# Designing a nanobody against a bacterial HNH protein

The target is a bacterial protein, or possibly one domain of it, that carries the HNH endonuclease signature motif. The site is centred on a helix near the start of the chain and takes in neighbouring loops.

Target sequence: MPRKHNTDANGSEWTEITKLEIWYKAQPISGRPSNLWRRDCCGFAIRYTDFGNRDSMYGWEIDHIYPVAKGGNDNPRNLQPLNWKNNAQKGDSLTWNCPK

Starting nanobody (VHH): EVQLVESGGGLVQPGGSLRLSCAASGSLPNIDGMAWYRQAPGKGRELVAGILSNGSIPYADSVKGRFTISRDNAKNTLYLQMNSLRPEDTAVYYCAFLQSNRVTGRKTEYWGQGTLVTVSS

Predicted complex (target, then binder):
């Protein structure tokens, strides 16, 4: 059964507090407000207000590191913030690595 | 069913202070996080401050140094001390609590009804 991207393990929208918690796992950017701007683990810029916005170059999503399709859950240790381009590239792969 | 109730809002002059409270009715174990949000007329809802499960206490840049978030775990109560209030702080302030269900692992986010803060001469 396909699950809509950027949803929790049950296909529901992420709660606001979960979104906030996962945002703060991303790397801050020197000289920019860290509540608005960060970088994902691949160094791609993300903007807090662009959550779920694939029309923005700074759009970001919550990724299941171990994919839901393969049994991953919503434990915060299994969640990371990704720029949507990186998340789309990763998909359900267990062997994905950041683009060079 | 657990309800969150905000209190402490009102009309205050610029430079004044208010203390908001948010109390949960009944038992609410396993709270993963708590936060205050606000929504000004005609604007989207924005974070004011949060207390996260990893110990982080983020503040919106616009309130840093003026607002202080705190909690009383024994009473499941969240507070927001607002000092040096400005007209742009005028908004309805909402509290939210995120709870984990230990049996199912599901997370439930509870919201209060909101309390109006008006900062005006």
């Amino acid at each position: 059964m396909p699950r809509k991207h950027n949803t929790d393990a049950n296909g529901s929208e992420w709660t606001e507090i979960t979104k906030l918690e996962i945002w703060y796992k991303a790397q801050p950017i020197s000289g920019r407000p860290s509540n608005l701007w960060r970088r994902d683990c691949c160094g791609f810029a993300i903007r807090y207000t662009d959550f779920g916005n694939r029309d923005s170059m700074y759009g970001w999503e919550i990724d299941h590191i171990y994919p839901v399709a393969k049994g991953g859950n919503d434990n915060p240790r299994n969640l990371q913030p990704l720029n949507w381009k990186n998340n789309a590239q990763k998909g359900d792969s267990l062997t994905w690595n950041c683009p060079k | 069913e657990v309800q969150l109730v905000e209190s402490g809002g009102g009309l205050v002059q610029p430079g004044g202070s208010l203390r908001l409270s948010c109390a949960a009715s009944g038992s609410l174990p396993n709270i993963d996080g708590m936060a205050w949000y606000r929504q000004a007329p005609g604007k989207g809802r924005e974070l004011v401050a949060g207390i996260l499960s990893n110990g982080s206490i983020p503040y919106a840049d616009s309130v840093k140094g003026r607002f202080t978030i705190s909690r009383d775990n024994a009473k499941n109560t969240l507070y927001l001390q607002m000092n040096s209030l400005r007209p742009e702080d005028t908004a309805v302030y909402y509290c939210a609590f995120l709870q984990s269900n230990r049996v199912t692992g599901r997370k439930t986010e509870y919201w209060g009804q909101g309390t109006l803060v008006t900062v005006s001469s």

Residues are numbered sequentially along each chain, not by an antibody scheme, and CDR1 to CDR3 are the nanobody's binding loops. The target's helix includes Glu16, Ile17, Thr18, Leu20, Glu21 and Tyr24.

The structures and the effect of every change are computed predictions, not measurements. Each variant is made from the current lead, the best design up to that point, and ranked against it.

## 1. What does D32R + K107L do?

This variant ranks higher and becomes the current lead. In CDR1, Asp32 only grazes the target's Glu21, a fellow acid. Arg32 forms a salt bridge with it, hydrogen-bonds to the target's Asp74 backbone and rests against Pro76. In CDR3, Lys107 brushes the target's Thr18, whereas Leu107 lies against Trp14. Complementary charge is a plausible reason, though either change could contribute.

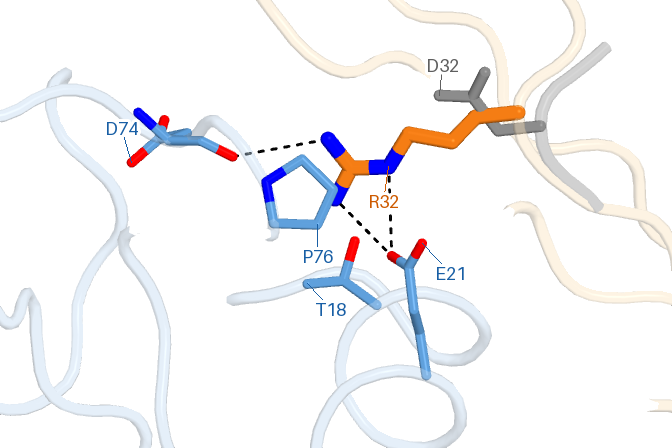
D32R near the target's Glu21, Asp74 and Pro76, with the old side chain gray, the new one orange and target residues blue. Dashes in these pictures mark polar contacts in a single prediction; a bond that most other predictions lack is treated as absent in the text.

## 2. How does R32T + L98I fare?

It ranks lower. Thr32 has no stable contact, giving up the salt bridge and arginine's hold on the target's loop. In CDR3, Ile98 keeps leucine's contact with the target's Ile17 but trades Thr15 for Glu21. The nanobody also shifts position, so the cost may be spread across the interface.

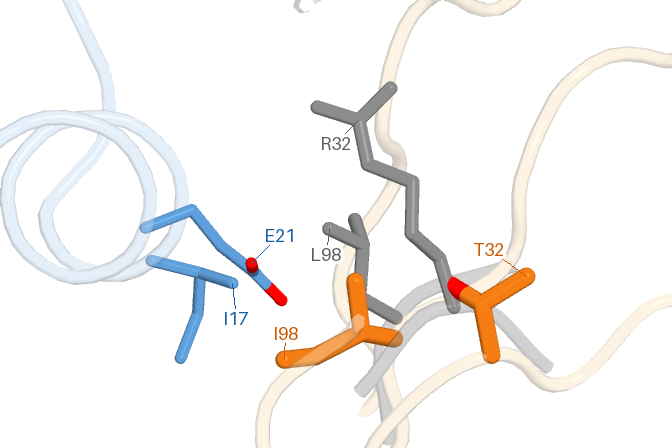
L98I + R32T near the target's Ile17 and Glu21, with the old binder laid onto the new pose.

## 3. What happens with R32L + P58N?

The ranking falls a long way, and no reliable pose is predicted. Leucine cannot supply Arg32's charge, and polar asparagine replaces the CDR2 proline that sits against the target's Tyr24. Either loss could matter.

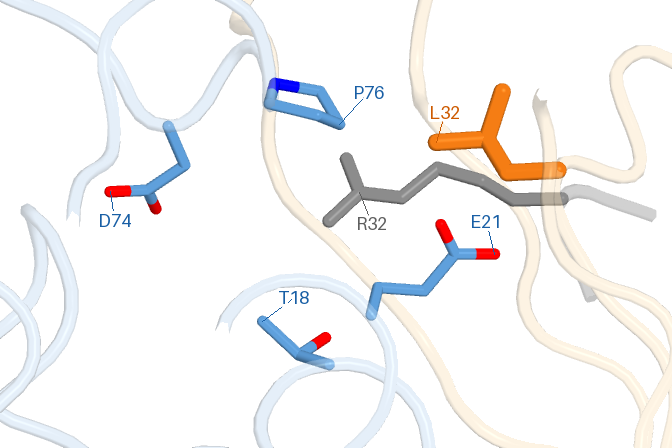
R32L beside the target's Thr18, Glu21, Asp74 and Pro76.

## 4. Where does L52H + R106T rank?

It ranks far lower, with no dependable pose. In the current lead, Leu52 of CDR2 covers the target's Leu20, while Arg106 of CDR3 hardly reaches Asn10. A polar ring in a leucine-to-leucine contact is the likelier problem, although this pair cannot establish that.

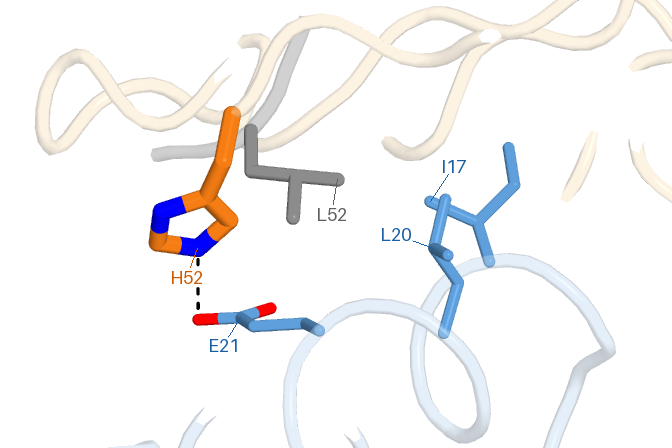
L52H beside the target's Ile17, Leu20 and Glu21.

## 5. What follows from A96L + E109M?

The variant ranks much lower, and its placement is uncertain. Both positions are in CDR3. Ala96 only skims the target's Ile17, while Glu109 touches Thr15 and Glu16 and hydrogen-bonds to the backbone of Glu16 and Ile17. Methionine cannot reproduce those bonds at the start of the helix, and leucine may crowd the space alanine occupied.

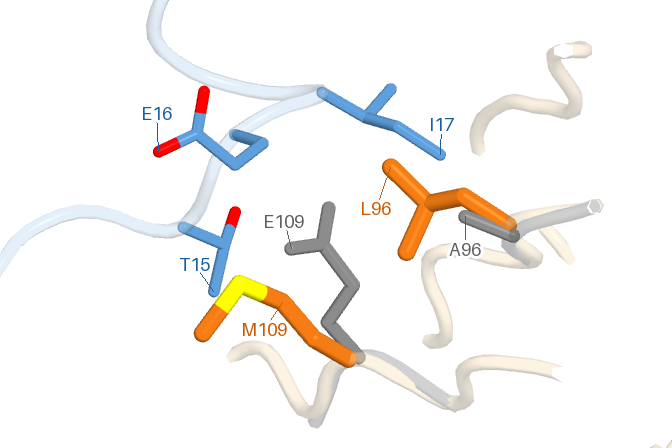
E109M + A96L near the target's Thr15, Glu16 and Ile17, with the variant laid onto the earlier design's pose.

## 6. How does G33P + P58R compare?

This pair ranks far lower. Pro33 in CDR1 meets the target's Ile17 and Glu21, where glycine scarcely touched Ile17. Arg58 retains contact with the target's Tyr24 but brings a positive charge close to Arg38. The nanobody's Arg32 also loses its salt bridge. Repulsion and a disturbed CDR1 may outweigh the added packing.

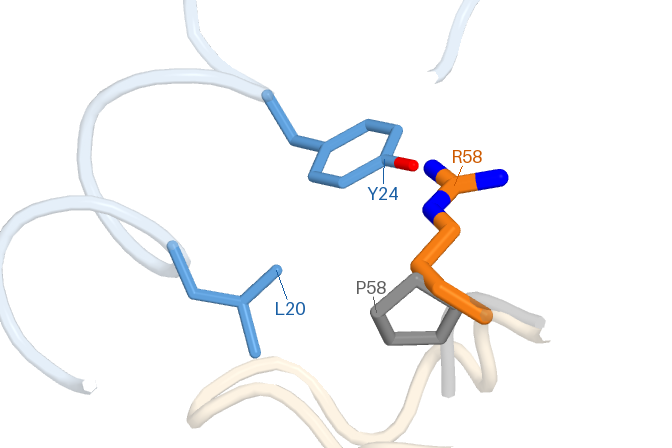
P58R beside the target's Leu20 and Tyr24.

## 7. What is the effect of R32F + S53T?

It too ranks far lower. Phe32 still leans on the target's Pro76, but the salt bridge and the bond to Asp74 disappear. In CDR2, Thr53 keeps serine's hydrogen bond to the target's Glu21 and adds another through its backbone. Neutral hydrogen bonds and a ring seem a poor exchange for the arginine.

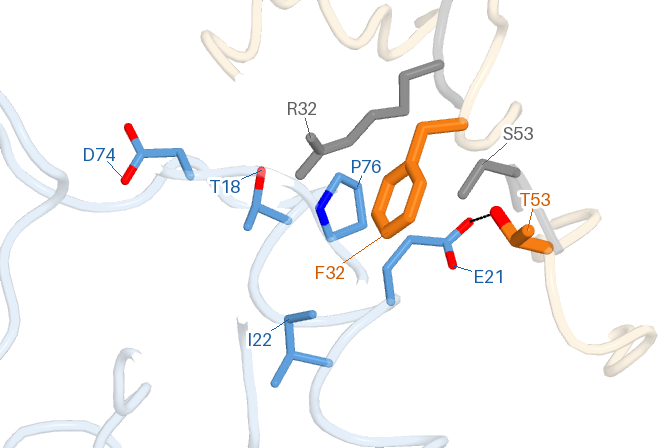
R32F + S53T near the target's Thr18, Glu21, Asp74 and Pro76.

## 8. What does G33V + S56Q do?

The variant ranks higher and takes over as the current lead. Val33 fills space against the target's Ile17 and Glu21 that glycine left open. In CDR2, Ser56 had no lasting contact, but the longer Gln56 reaches the target's Tyr24, lying against it and hydrogen-bonding to its backbone. Both may help. Pro33 touched the same residues as valine in variant 6, so those contacts alone do not ensure a gain.

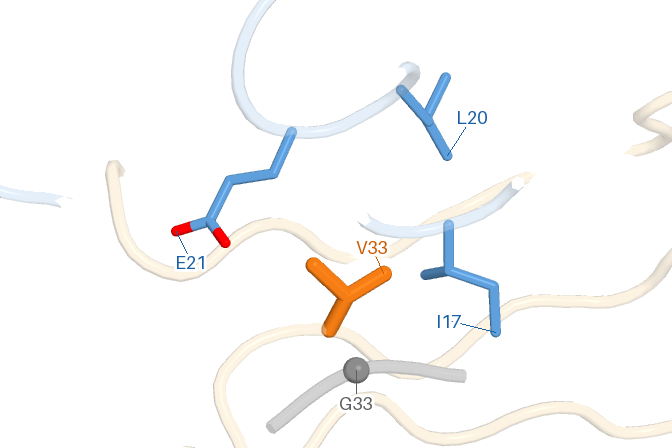
G33V beside the target's Ile17, Leu20 and Glu21.

## 9. How does P58M + G105K fare?

It ranks much lower and yields no trustworthy pose. Flexible methionine replaces the rigid proline against the target's Tyr24. Gly105 in CDR3 skirts the target's loop from Asn73 to Asn75, where lysine may be hard to accommodate despite the nearby acid, Asp74.

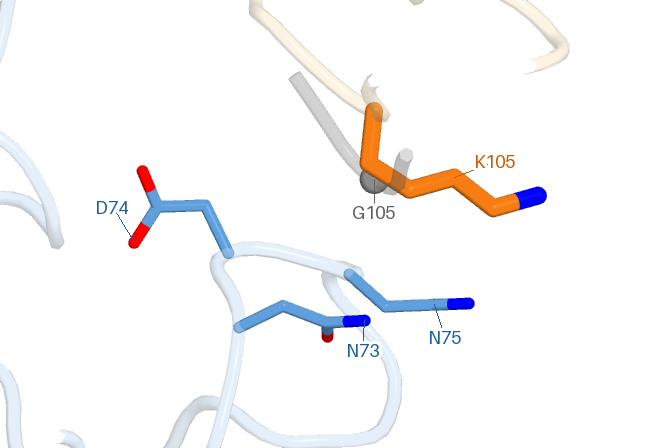
G105K beside the target's Asn73, Asp74 and Asn75.

## 10. What happens with L98F + T104I?

This variant drops far below the current lead, without a convincing pose. Leu98 fits against the target's Ile17, and phenylalanine may be too bulky there. Thr104, also in CDR3, bonds to the target's Asn73 through its backbone, which isoleucine could in principle still do.

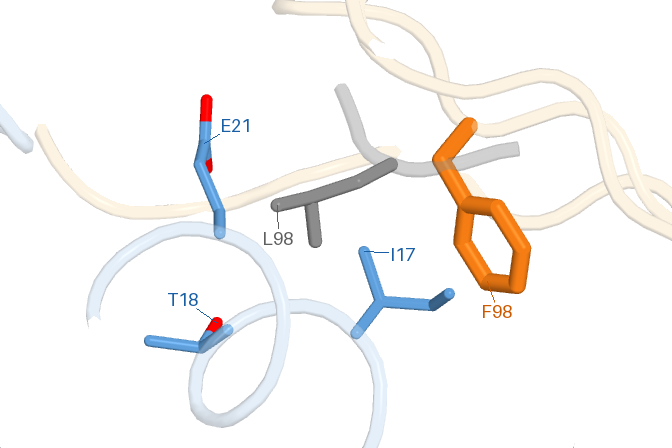
L98F beside the target's Ile17, Thr18 and Glu21.

## 11. Where does Q56F + R106S rank?

It ranks lower. Phe56 stays against the target's Tyr24 but cannot make glutamine's hydrogen bond to that backbone. Ser106 loses only a faint contact with the target's Asn10. This suggests that position 56 benefits from a polar tip as well as reach.

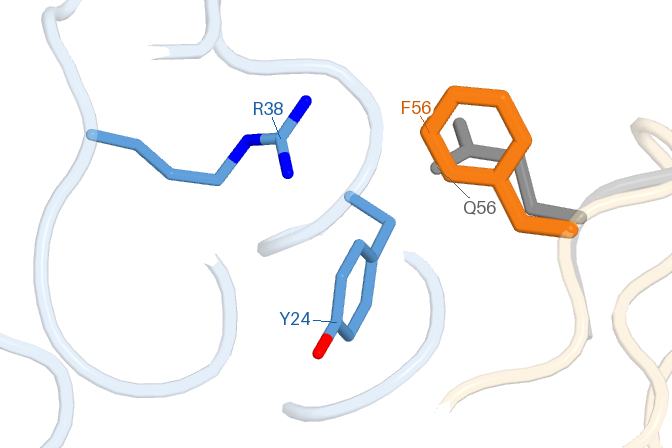
Q56F beside the target's Tyr24 and Arg38.

## 12. What follows from S53H + L107R?

The pair ranks higher, making it the current lead. His53 gives up serine's bond to the target's Glu21 and finds no regular partner. Leu107 had been resting on the target's Thr18 and Pro76. Arg107 forms a salt bridge with Glu21, hydrogen-bonds to Thr18 and the Asp74 backbone, and touches Leu79.

Elsewhere, the nanobody's Gln56 gains a hydrogen bond to the target's Arg38, and its framework Asp61 gains one to Asn35. A second arginine at this acidic patch is the likeliest benefit, though it is not tested alone.

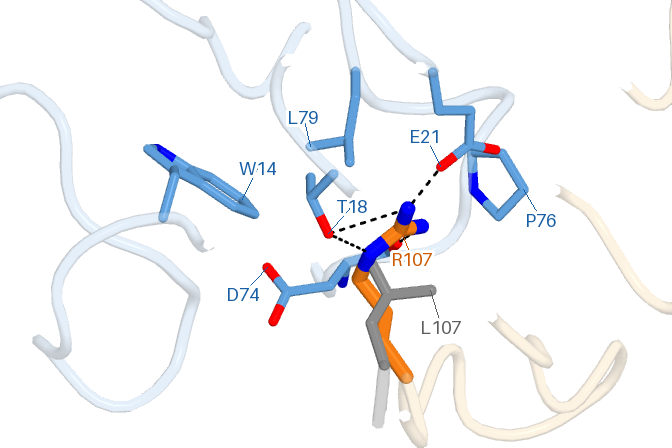
L107R among the target's Thr18, Glu21, Asp74 and Leu79.

## 13. How does L52Y + E109Y compare?

It ranks far lower, and no clear pose emerges. In the current lead, Leu52 sits against the target's Leu20 and Tyr24, while Glu109 hydrogen-bonds to Thr15 and touches Ile17. Large rings may not fit at one or both places.

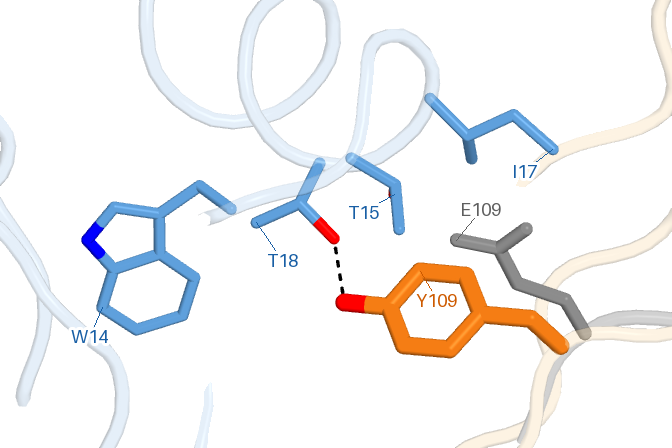
E109Y beside the target's Trp14, Thr15, Ile17 and Thr18.

## 14. What is the effect of Q56R + R107N?

The result is a much lower ranking. Arg56 still touches the target's Tyr24 but loses both of glutamine's hydrogen bonds and puts like charge near Arg38. Asn107 keeps only the bond to the target's Asp74 backbone. Each change appears to weaken the charge match at its own end of the site.

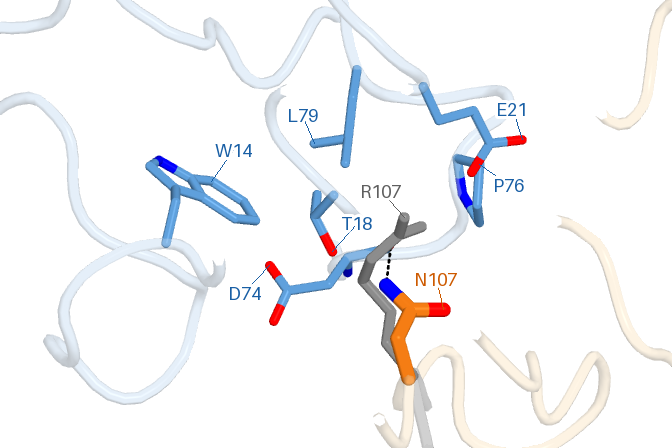
R107N among the target's Thr18, Glu21, Asp74 and Leu79.

## 15. What does P58A + S100E do?

This variant ranks far lower and has no reliable placement. Alanine offers the target's Tyr24 less surface than proline does. Ser100 in CDR3 lies against the target's Pro76, so glutamate there may add negative charge too near Glu21 and Asp74.

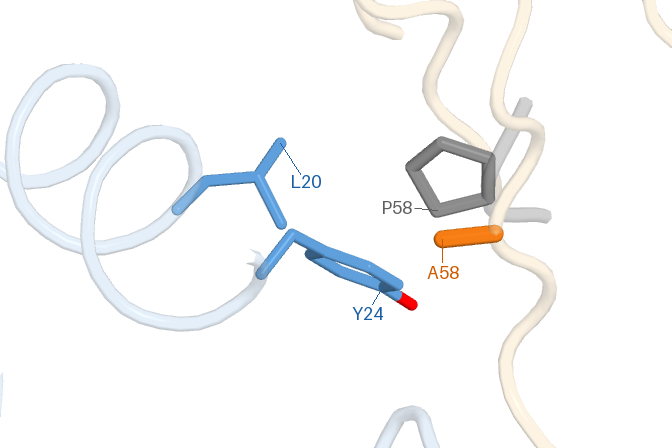
P58A beside the target's Leu20 and Tyr24.

## 16. How does A96H + G105Q fare?

It ranks lower, even though both residues make more contact than the small ones they replace. His96 presses on the target's Ile17, and Gln105 meets Asn73 and hydrogen-bonds to Asn75. However, the nanobody's Thr104 loses its bond to Asn73, and its Arg107 loses the one to Asp74. The extra bulk may unseat CDR3.

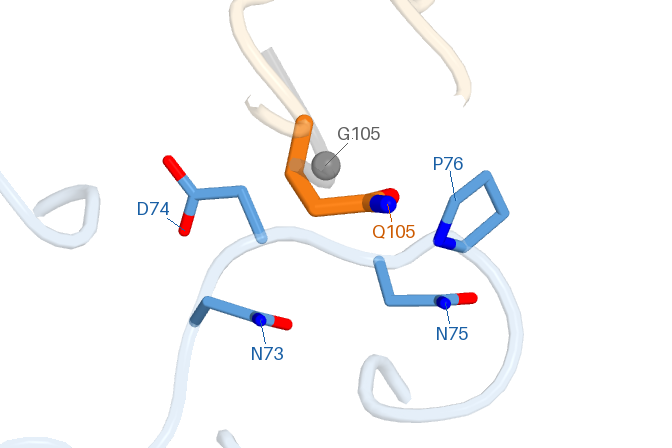
G105Q beside the target's Asn73, Asp74, Asn75 and Pro76.

## 17. What happens with R32V + P58Y?

The variant ranks far lower. Val32 touches the target's Glu21 but loses the salt bridge and the Pro76 contact. Tyr58 spreads over the target's Leu20, Tyr24, Asn35 and Tyr48, yet the nanobody's Leu52 leaves Leu20 and its Gln56 loses both hydrogen bonds. The larger ring seems to gain surface at its neighbours' expense.

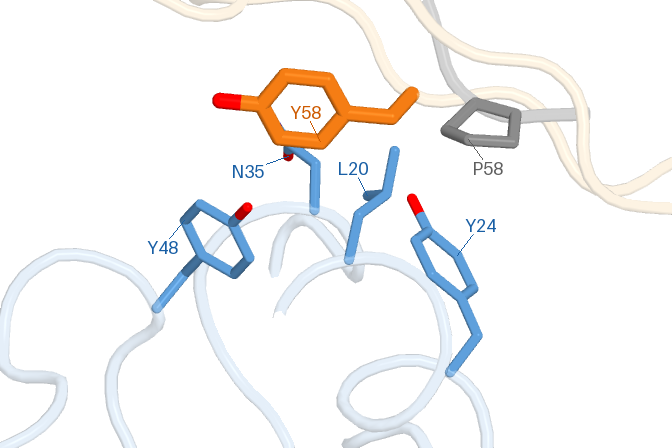
P58Y among the target's Leu20, Tyr24, Asn35 and Tyr48.

## 18. Where does F97L + R107S rank?

It comes in lower than the current lead. Position 97 in CDR3 only grazes the target's Ile17, whether it holds phenylalanine or leucine. Ser107 merely brushes the target's Thr18 and Pro76, losing arginine's salt bridge and hydrogen bonds. That points to Arg107, although an effect of Leu97 on the nanobody's own fold cannot be excluded.

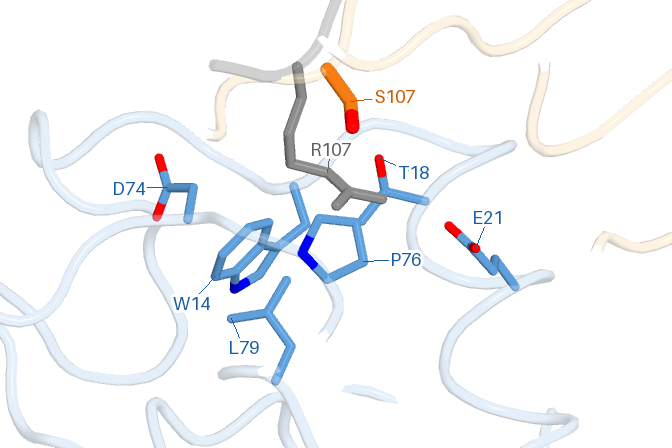
R107S among the target's Thr18, Glu21, Asp74 and Pro76.

## 19. What follows from R102Y + E109I?

The two designs rank about level, so the current lead stays. In CDR3, Arg102 hardly touches the target's Asn75, whereas Tyr102 bonds to it through its backbone and rests on Pro76. Ile109 keeps contact with the target's Thr15 and Ile17 but drops the hydrogen bond to Thr15. Gains and losses may cancel, or both may be minor.

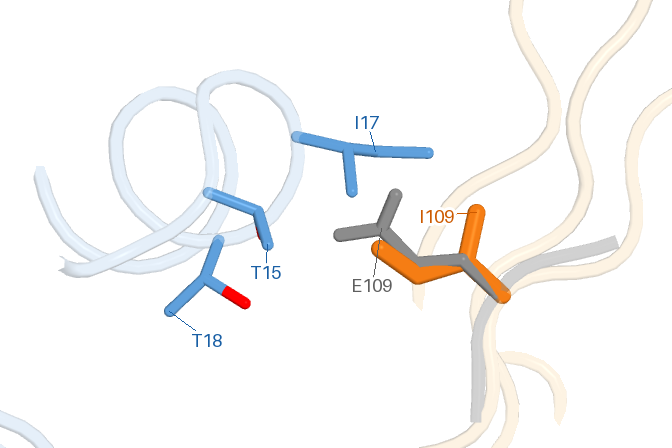
E109I beside the target's Thr15, Ile17 and Thr18.

## The final design and what the target wants

Variant 12 is the best overall. It carries D32R + G33V + S53H + S56Q + K107R, ranks far higher than the starting nanobody and has a confidently predicted interface.

Final sequence: EVQLVESGGGLVQPGGSLRLSCAASGSLPNIRVMAWYRQAPGKGRELVAGILHNGQIPYADSVKGRFTISRDNAKNTLYLQMNSLRPEDTAVYYCAFLQSNRVTGRRTEYWGQGTLVTVSS

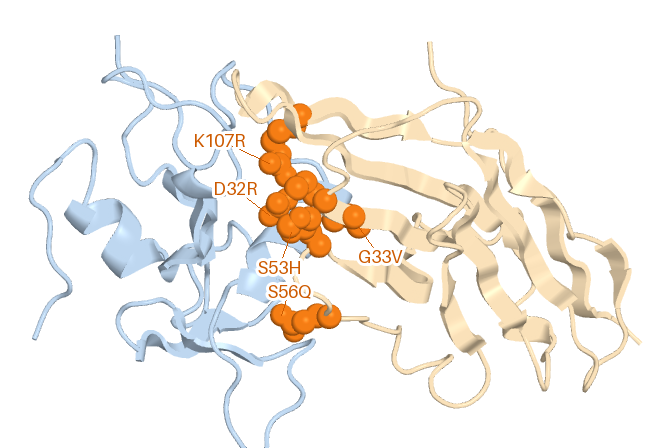
The final complex, with the target pale blue, the binder pale orange and side chains that differ from the start shown as orange spheres.

Because every variant pairs two changes, preferences at single positions are inferences. The predictions favor long, positive side chains at the target's Glu21 and Asp74, supplied by the nanobody's Arg32 and Arg107. Every variant that removes either arginine ranks lower.

Along the target's helix, they favor moderately sized nonpolar residues: the nanobody's Val33 and Leu98 against Ile17, and its Leu52 and framework Leu47 against Leu20. At the target's Tyr24, they favor proline at nanobody position 58 and a neutral hydrogen-bonding side chain, glutamine, at 56. Position 109 seems less dependent on charge, since isoleucine is tolerated there alongside Tyr102.

The predictions argue against positive charge near the target's Arg38, an added acid near its Pro76, rings at nanobody positions 52 and 98, and bulk at 96 and 105. They favor new contacts that leave the existing salt bridges and hydrogen bonds in place.